Researcher: A tryptophan on one of the target's strands marks this site, together with a leucine-rich helix and a loop bearing hydrophobic side chains. The target is a DUF4253 domain-containing protein from Alphaproteobacteria, and the design is a 64-residue minibinder.

The target sequence is: MQRRGLLQLIGGLFAARLGFGAASAMPLRAAGIPYPRIETTGANALAEWERLRRAGNGWPVIVGGDEALALIGEQFEAEGNAVAVDVILAASRKIRVPEDLFARLDAERLSEEDKAALAGDWPESPPPETGLTVASDILTGKPHDRVHILLIPTSDGAEVPAYLRWGGWNECPAPEMHVAVLRDWHARYGAELVGLSGDILNLRAKRRPETREAALTLATEQFFYCTDIVEQGVGSTSALAATLMSSDWWFFWWD

The starting binder is: MSKGELTPEERRRFLKELERFVAMHGFPDPDEFIELLREFMGEKAPGAIRLFQEVAKEREEYLQ

Predicted starting complex, target first:
Amino acid sequence: MQRRGLLQLIGGLFAARLGFGAASAMPLRAAGIPYPRIETTGANALAEWERLRRAGNGWPVIVGGDEALALIGEQFEAEGNAVAVDVILAASRKIRVPEDLFARLDAERLSEEDKAALAGDWPESPPPETGLTVASDILTGKPHDRVHILLIPTSDGAEVPAYLRWGGWNECPAPEMHVAVLRDWHARYGAELVGLSGDILNLRAKRRPETREAALTLATEQFFYCTDIVEQGVGSTSALAATLMSSDWWFFWWD
Amino acid sequence: MSKGELTPEERRRFLKELERFVAMHGFPDPDEFIELLREFMGEKAPGAIRLFQEVAKEREEYLQ
Repeated sequence: MQRRGLLQLIGGLFAARLGFGAASAMPLRAAGIPYPRIETTGANALAEWERLRRAGNGWPVIVGGDEALALIGEQFEAEGNAVAVDVILAASRKIRVPEDLFARLDAERLSEEDKAALAGDWPESPPPETGLTVASDILTGKPHDRVHILLIPTSDGAEVPAYLRWGGWNECPAPEMHVAVLRDWHARYGAELVGLSGDILNLRAKRRPETREAALTLATEQFFYCTDIVEQGVGSTSALAATLMSSDWWFFWWD
Repeated sequence: MSKGELTPEERRRFLKELERFVAMHGFPDPDEFIELLREFMGEKAPGAIRLFQEVAKEREEYLQ
């Protein structure tokens, strides 16, 4: 049943929302980001990402098309000089996952009834796989003609949000929380950051949870990391858990 | 500018919200979504419906 999601879409059209201001004739924002940029097609983006990963000269991140690159550049300029990368990384090492993740949204105040309602019933079939969404036009499914990859000067993909000063708007966690969460999920599931647009993360995991209990534990963590993938997305943590058992691709989006 | 037409900002917002929906739910049922647009978008409904139909056509042409 998609009617509630469609009504939320329409409601969003009338609500005041933060976004880009008036259109401007701006060049690609890569000039403000001090990391190398490689250009490819959406169809080739994952293969190019894997080649760059094997080369070992930094962590590649697929940004998406020109609009996504411009958004990341604008965000980087707004935050890029405020806090040094090393300060963000040091802060990330003090964050405990999942404890501090749950605390940021007051998870301890949820009743057992609220937790059961959030879990819902296990679906008969898993929700659709999302894949590498930043490489394609989400509306049509067509790969972008042009996709940008940034080569971040780290061997640890979990650190990319620190280098890009990515996060900290609305309910999106601060960069140090992203680093801590990505580090923990990498250790547990081999999750690696592949795509990062202005508002989307695409991760690919090397391991899937092997039981419904493990999948629901991970899905609960993902819910407190990004509530919209459940509340505006798959509808329950059991539905999210089903996707984690059926796909290597993890999708996150913050408004 | 014709009556019912979305402004550039409204067009951008519509496409972003539709993108969010599609990423999380898949492509909407066209008849159901058009009915909701007629019901709730007022004077902007014709422009919103045209924009949605353009997206749906482009998607169909790609997926053919």

Modeller: All the structures here are predicted, and every shift in binding is computed from them rather than measured.

Researcher: The first step makes L15N and K16R in the binder's first helix. What happens?

Modeller: Leu15 only grazes the target's Leu139, while Lys16 forms a salt bridge with its Asp199. Predicted binding is reduced. Asn15 and Arg16 keep those contacts, but the binder loses some packing against the target's Gln2, Leu6 and Leu9. That may be the cost, though neither change can be singled out.

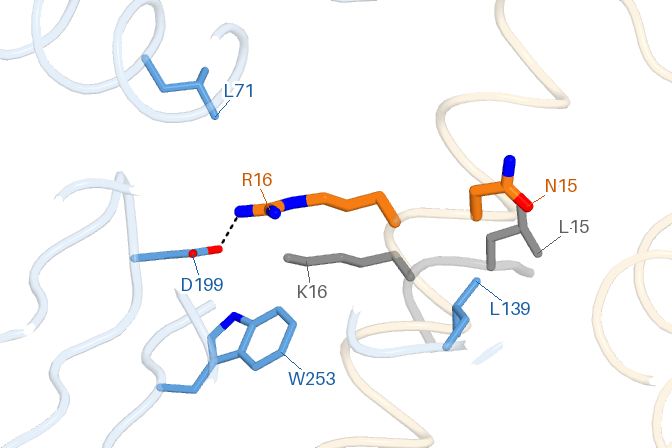
L15N and K16R near the target's Leu139 and Asp199, with old side chains gray, new ones orange and target residues blue. These views use one predicted model apiece and draw its polar contacts as dashes; the text follows the consensus of the predictions, so the two can differ.

Researcher: Back on the starting design, what about P8E?

Modeller: Pro8, early in the first helix, has no lasting contact with the target. Predicted binding is essentially unchanged. Glu8 makes none either, which probably explains the indifference, and the starting design stays.

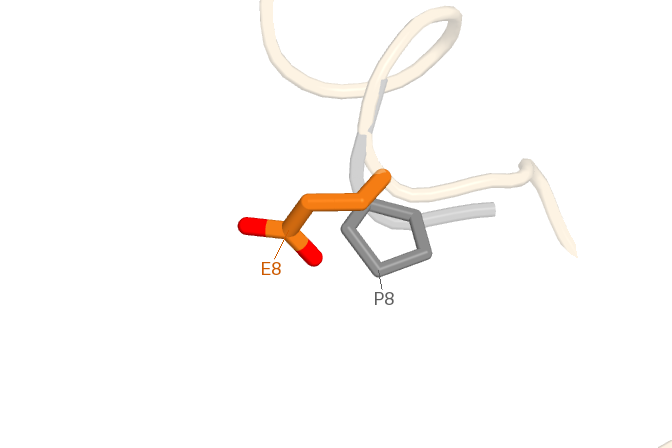
P8E, with no target residue close enough to draw.

Researcher: And F40R, in the second helix?

Modeller: Phe40 rests against the target's Leu7 and Ile10. The calculation disfavors the change. No reliable bound arrangement emerges, so I can only infer that a charged side chain suits this hydrophobic patch poorly.

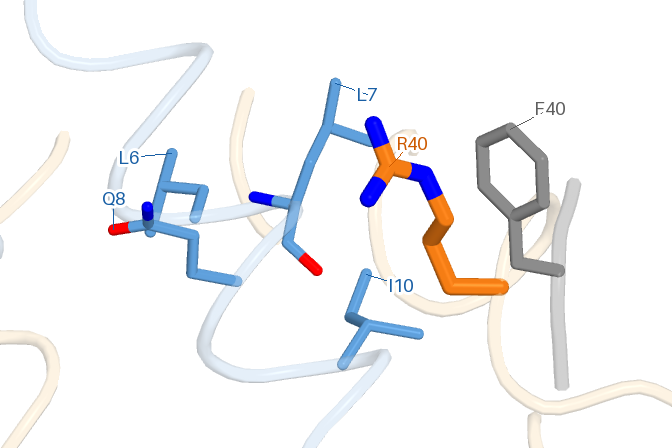
F40R, laid onto the earlier design's pose, near the target's Leu7 and Ile10.

Researcher: What does M24F do?

Modeller: Met24, late in the first helix, lies against the target's Gln232, Gly233, Phe251 and Trp253. Predicted binding is improved, making this the best design so far. Phe24 trades the Trp253 contact for the target's Ile229, and its rigid ring may fill the space between helix and strand better. The binder's Arg20 also gains a salt bridge to the target's Asp228.

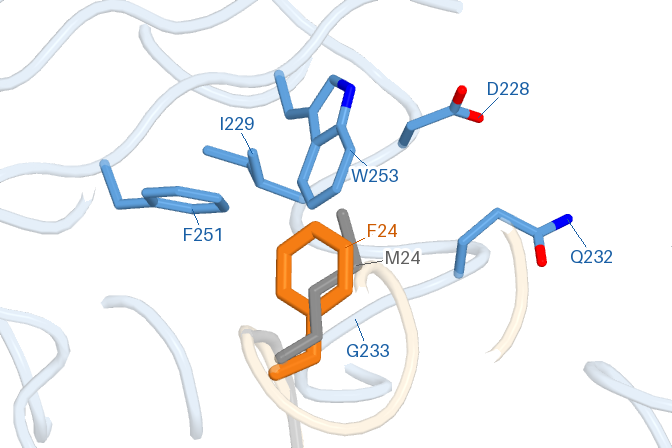
M24F among the target's Ile229, Gln232, Gly233, Phe251 and Trp253.

Researcher: With Phe24 carried forward, how does F21L fare?

Modeller: Phe21, in the first helix, covers the target's Gln2, Gly5, Leu6 and Leu9. Predicted binding is about unchanged, so Phe21 stays. The binder shifts, placing Leu21 against the target's Ile10 and Phe14. New contacts farther along that helix seem to offset those lost.

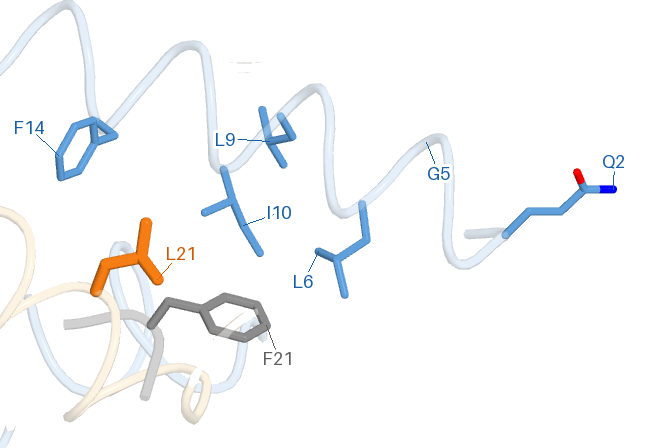
F21L with the target's Leu6, Leu9, Ile10 and Phe14.

Researcher: What about R13F together with R59S?

Modeller: Arg13, in the first helix, touches the target's Leu13 and Ala16, and Arg59, in the third, touches its Thr140. The pair is strongly disfavored by the calculation. The binder cannot be placed with confidence, so there are no contacts to show which change is responsible.

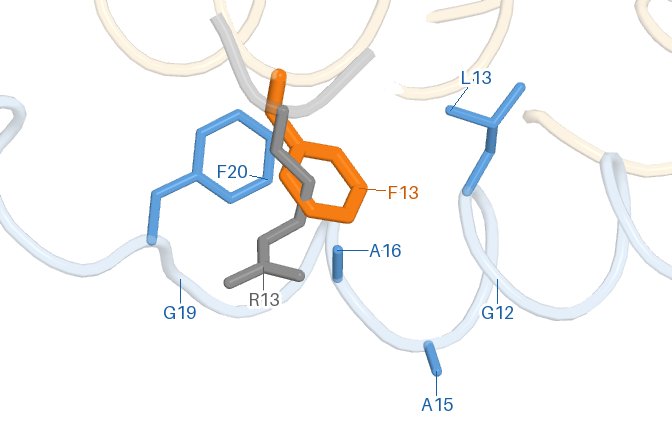
R13F near the target's Gly12, Leu13 and Ala16.

Researcher: And E19N with F33I?

Modeller: Glu19, in the first helix, lies along the target's loop residues Ile138 and Leu139. Phe33, in the second, spans the target's Leu6, Leu9 and Ile10. Predicted binding is greatly reduced. Asn19 exchanges Ile138 for the target's Trp253, Ile33 reaches only Leu6, and the binder's Lys16 loses its salt bridge. Thinner packing is a plausible cause, at either position or both.

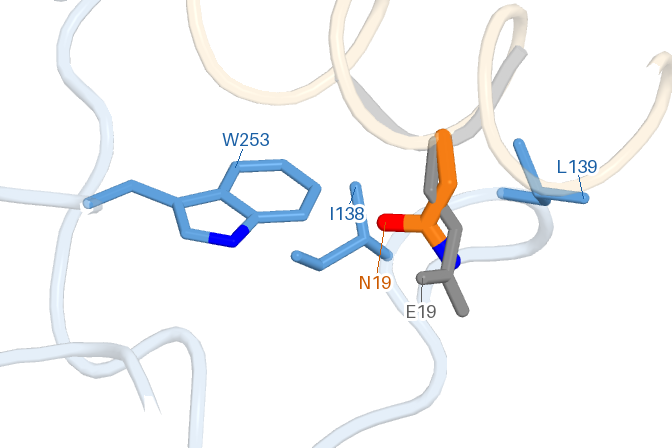
E19N beside the target's Ile138, Leu139 and Trp253.

Researcher: How do L18Y and Y62Q come out?

Modeller: Leu18, in the first helix, bridges the target's Leu9 and Leu139. Tyr62, in the third, lies over the target's Gly141, Lys142 and Pro143. The calculation strongly disfavors this step, and gives no dependable complex. Tyrosine may crowd position 18, or glutamine may be a poor substitute for a ring against the loop.

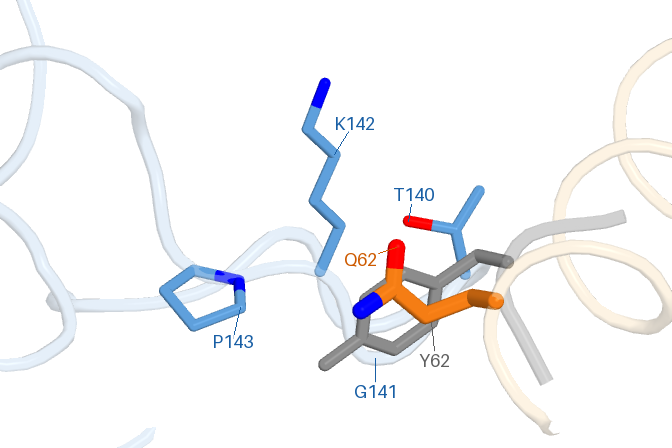
Y62Q by the target's Gly141, Lys142 and Pro143.

Researcher: What if A23V is combined with F24M?

Modeller: Ala23 touches the target's Ile138 and Phe251, and Phe24 meets its Ile229, Gln232, Gly233 and Phe251. Predicted binding is roughly unchanged, so neither change is kept. Val23 adds the target's Thr130 and Thr133, while Met24 lacks the Gln232 contact. Since methionine was less favored earlier, valine may be making up the difference.

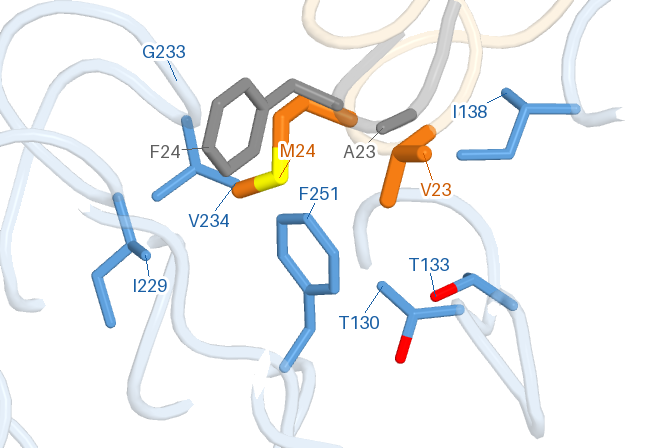
A23V and F24M with the target's Thr130, Thr133, Ile138, Ile229 and Phe251.

Researcher: What about E19D alone?

Modeller: Glu19, as before, leans on the target's Ile138 and Leu139. Predicted binding is sharply reduced, with no trustworthy placement of the binder. Aspartate keeps the charge but is one carbon shorter, as the earlier asparagine is, which suggests that reach matters here.

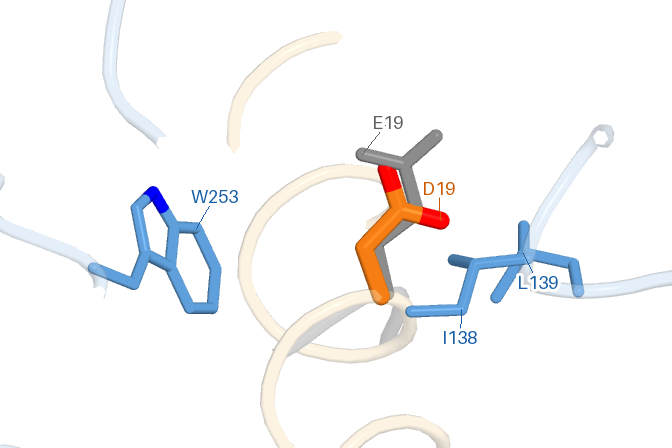
E19D near the target's Ile138, Leu139 and Trp253.

Researcher: And F40H with V55I?

Modeller: Phe40 contacts the target's Leu7 and Ile10, and Val55, in the third helix, contacts its Leu139. The calculation favors the pair, and both join Phe24 in the best design so far. His40 and Ile55 keep the same partners, while the binder's Val22 picks up Leu139. Histidine retains a flat ring, unlike arginine, and isoleucine may fit the loop more snugly, but the credit cannot be divided.

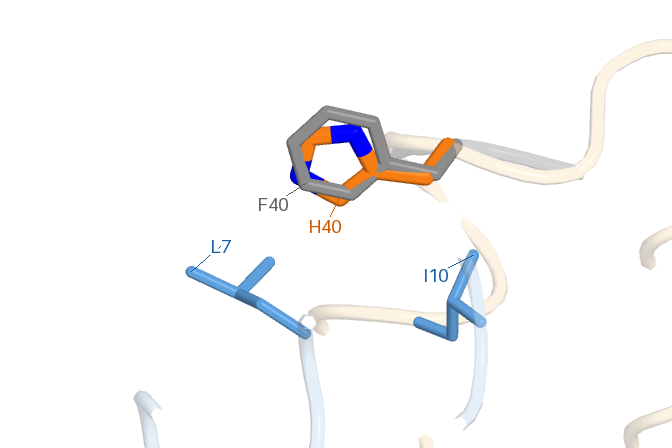
F40H beside the target's Leu7 and Ile10.

Researcher: On that design, what does A23V do by itself?

Modeller: Ala23 now sits against the target's Phe251 and Trp253. Predicted binding is improved, and the change is carried forward. Val23 touches the target's Thr130, Ile138 and Phe251, so its extra methyl groups probably fill room that alanine leaves empty. That fits its apparent compensation for methionine earlier.

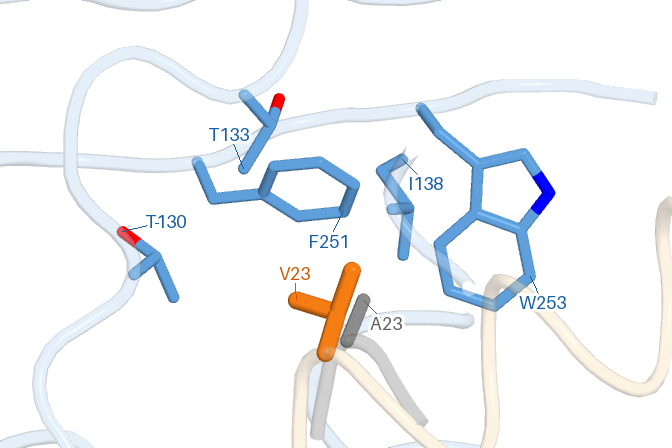
A23V among the target's Thr130, Ile138, Phe251 and Trp253.

Researcher: How about F24Q, next door?

Modeller: Phe24 is now surrounded by the target's Ile229, Gly233, Val234, Phe251 and Trp253. The change is heavily disfavored by the calculation. Gln24 keeps all but Trp253 and forms a hydrogen bond to the backbone of Ile229. That bond probably does not repay the cost of burying a polar amide where both methionine and phenylalanine are accommodated.

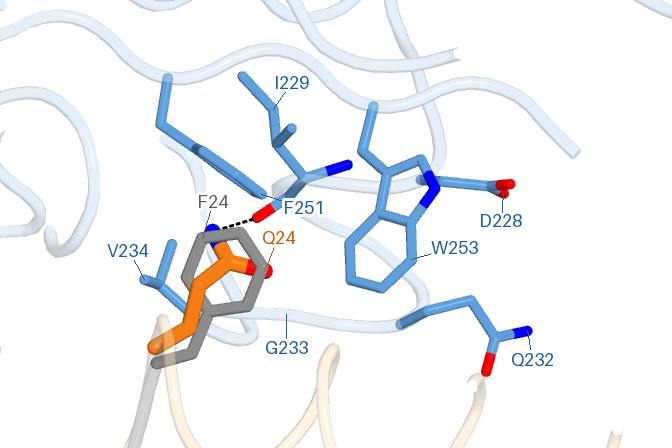
F24Q with the target's Ile229, Val234, Phe251 and Trp253.

Researcher: What happens with E9I and E58W?

Modeller: Glu9, in the first helix, just brushes the target's Ala22. Glu58, in the third, touches the target's Thr140 and sits near the like charge of its Asp137. Predicted binding is greatly reduced. Ile9 has no stable contact, Trp58 hardly reaches Thr140, and the binder's Phe24 loses the target's Trp253. Any relief of charge repulsion seems outweighed, though the contacts do not explain so large a loss.

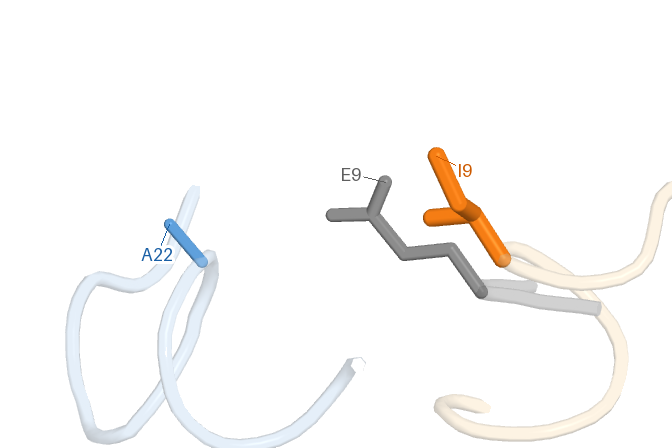
E9I near the target's Ala22.

Researcher: And R13I with P28Q?

Modeller: Arg13 forms hydrogen bonds to the backbone of the target's Gly12 and Leu13 and rests on Leu13. Pro28, in the loop after the first helix, touches the target's Leu6. This step reduces predicted binding. Ile13 meets the target's Leu13 and Ala16, but its side chain cannot make those bonds, and Gln28 only skims the target's Met1 and Gln2. The binder's Asp29 loses a backbone hydrogen bond to Gln2, and its Phe33 and Leu37 part from the target's Ile10. Either change could be loosening the modelled hold on that helix.

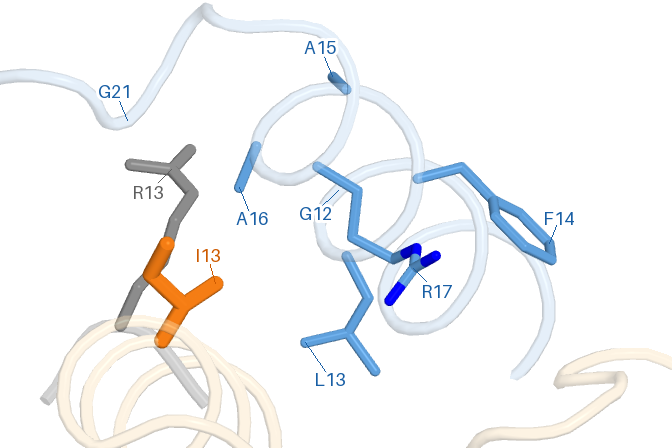
R13I by the target's Gly12, Leu13 and Ala16.

Researcher: Which design is best overall?

Modeller: The one carrying A23V, M24F, F40H and V55I. Its predicted binding is greatly improved over the start, and its interface is modelled with confidence.

Its sequence is: MSKGELTPEERRRFLKELERFVVFHGFPDPDEFIELLREHMGEKAPGAIRLFQEIAKEREEYLQ

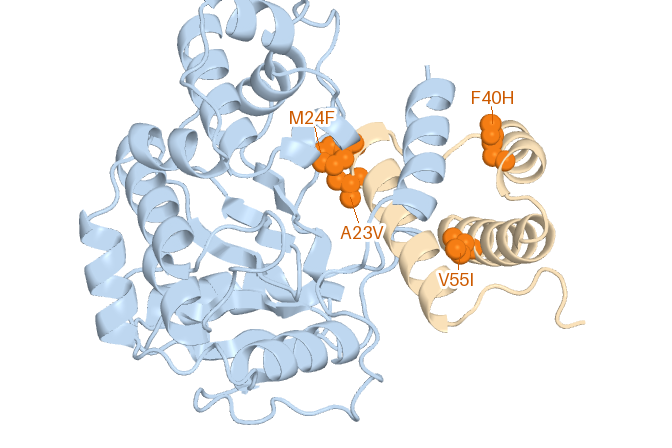
The whole final complex, with the target pale blue, the binder pale orange and the side chains that differ from the start as orange spheres.

Researcher: So what does this target want from a binder?

Modeller: The predictions favor hydrophobic bulk beside the target's Phe251. Valine at binder position 23 and phenylalanine at 24 have the clearest support, since each helps as a single change. Nearby, the binder's Lys16 and Arg20 supply positive charge for the target's Asp199, with Arg20 also reaching its Asp255 and Trp253.

Along the target's leucine-rich helix, the favored design presents a mostly nonpolar face that includes Phe21, Pro28, Phe33, Leu37 and Met41, while its Arg13 bonds to the target's backbone. Leucine is tolerated at binder position 21, with a shifted pose. The target's loop from Ile138 to Pro143 is met by the binder's Leu18, Glu19, Val22, Ile55, Glu58, Arg59 and Tyr62. The binder's His40 and Ile55 are supported only as a pair.

The calculation argues against glutamine at binder position 24, arginine at 40 and a shorter side chain at 19. It also disfavors the paired changes that remove the binder's Arg13, Leu18, Pro28, Phe33, Glu58, Arg59 or Tyr62, so keeping those is the cautious choice, although their individual contributions remain unresolved.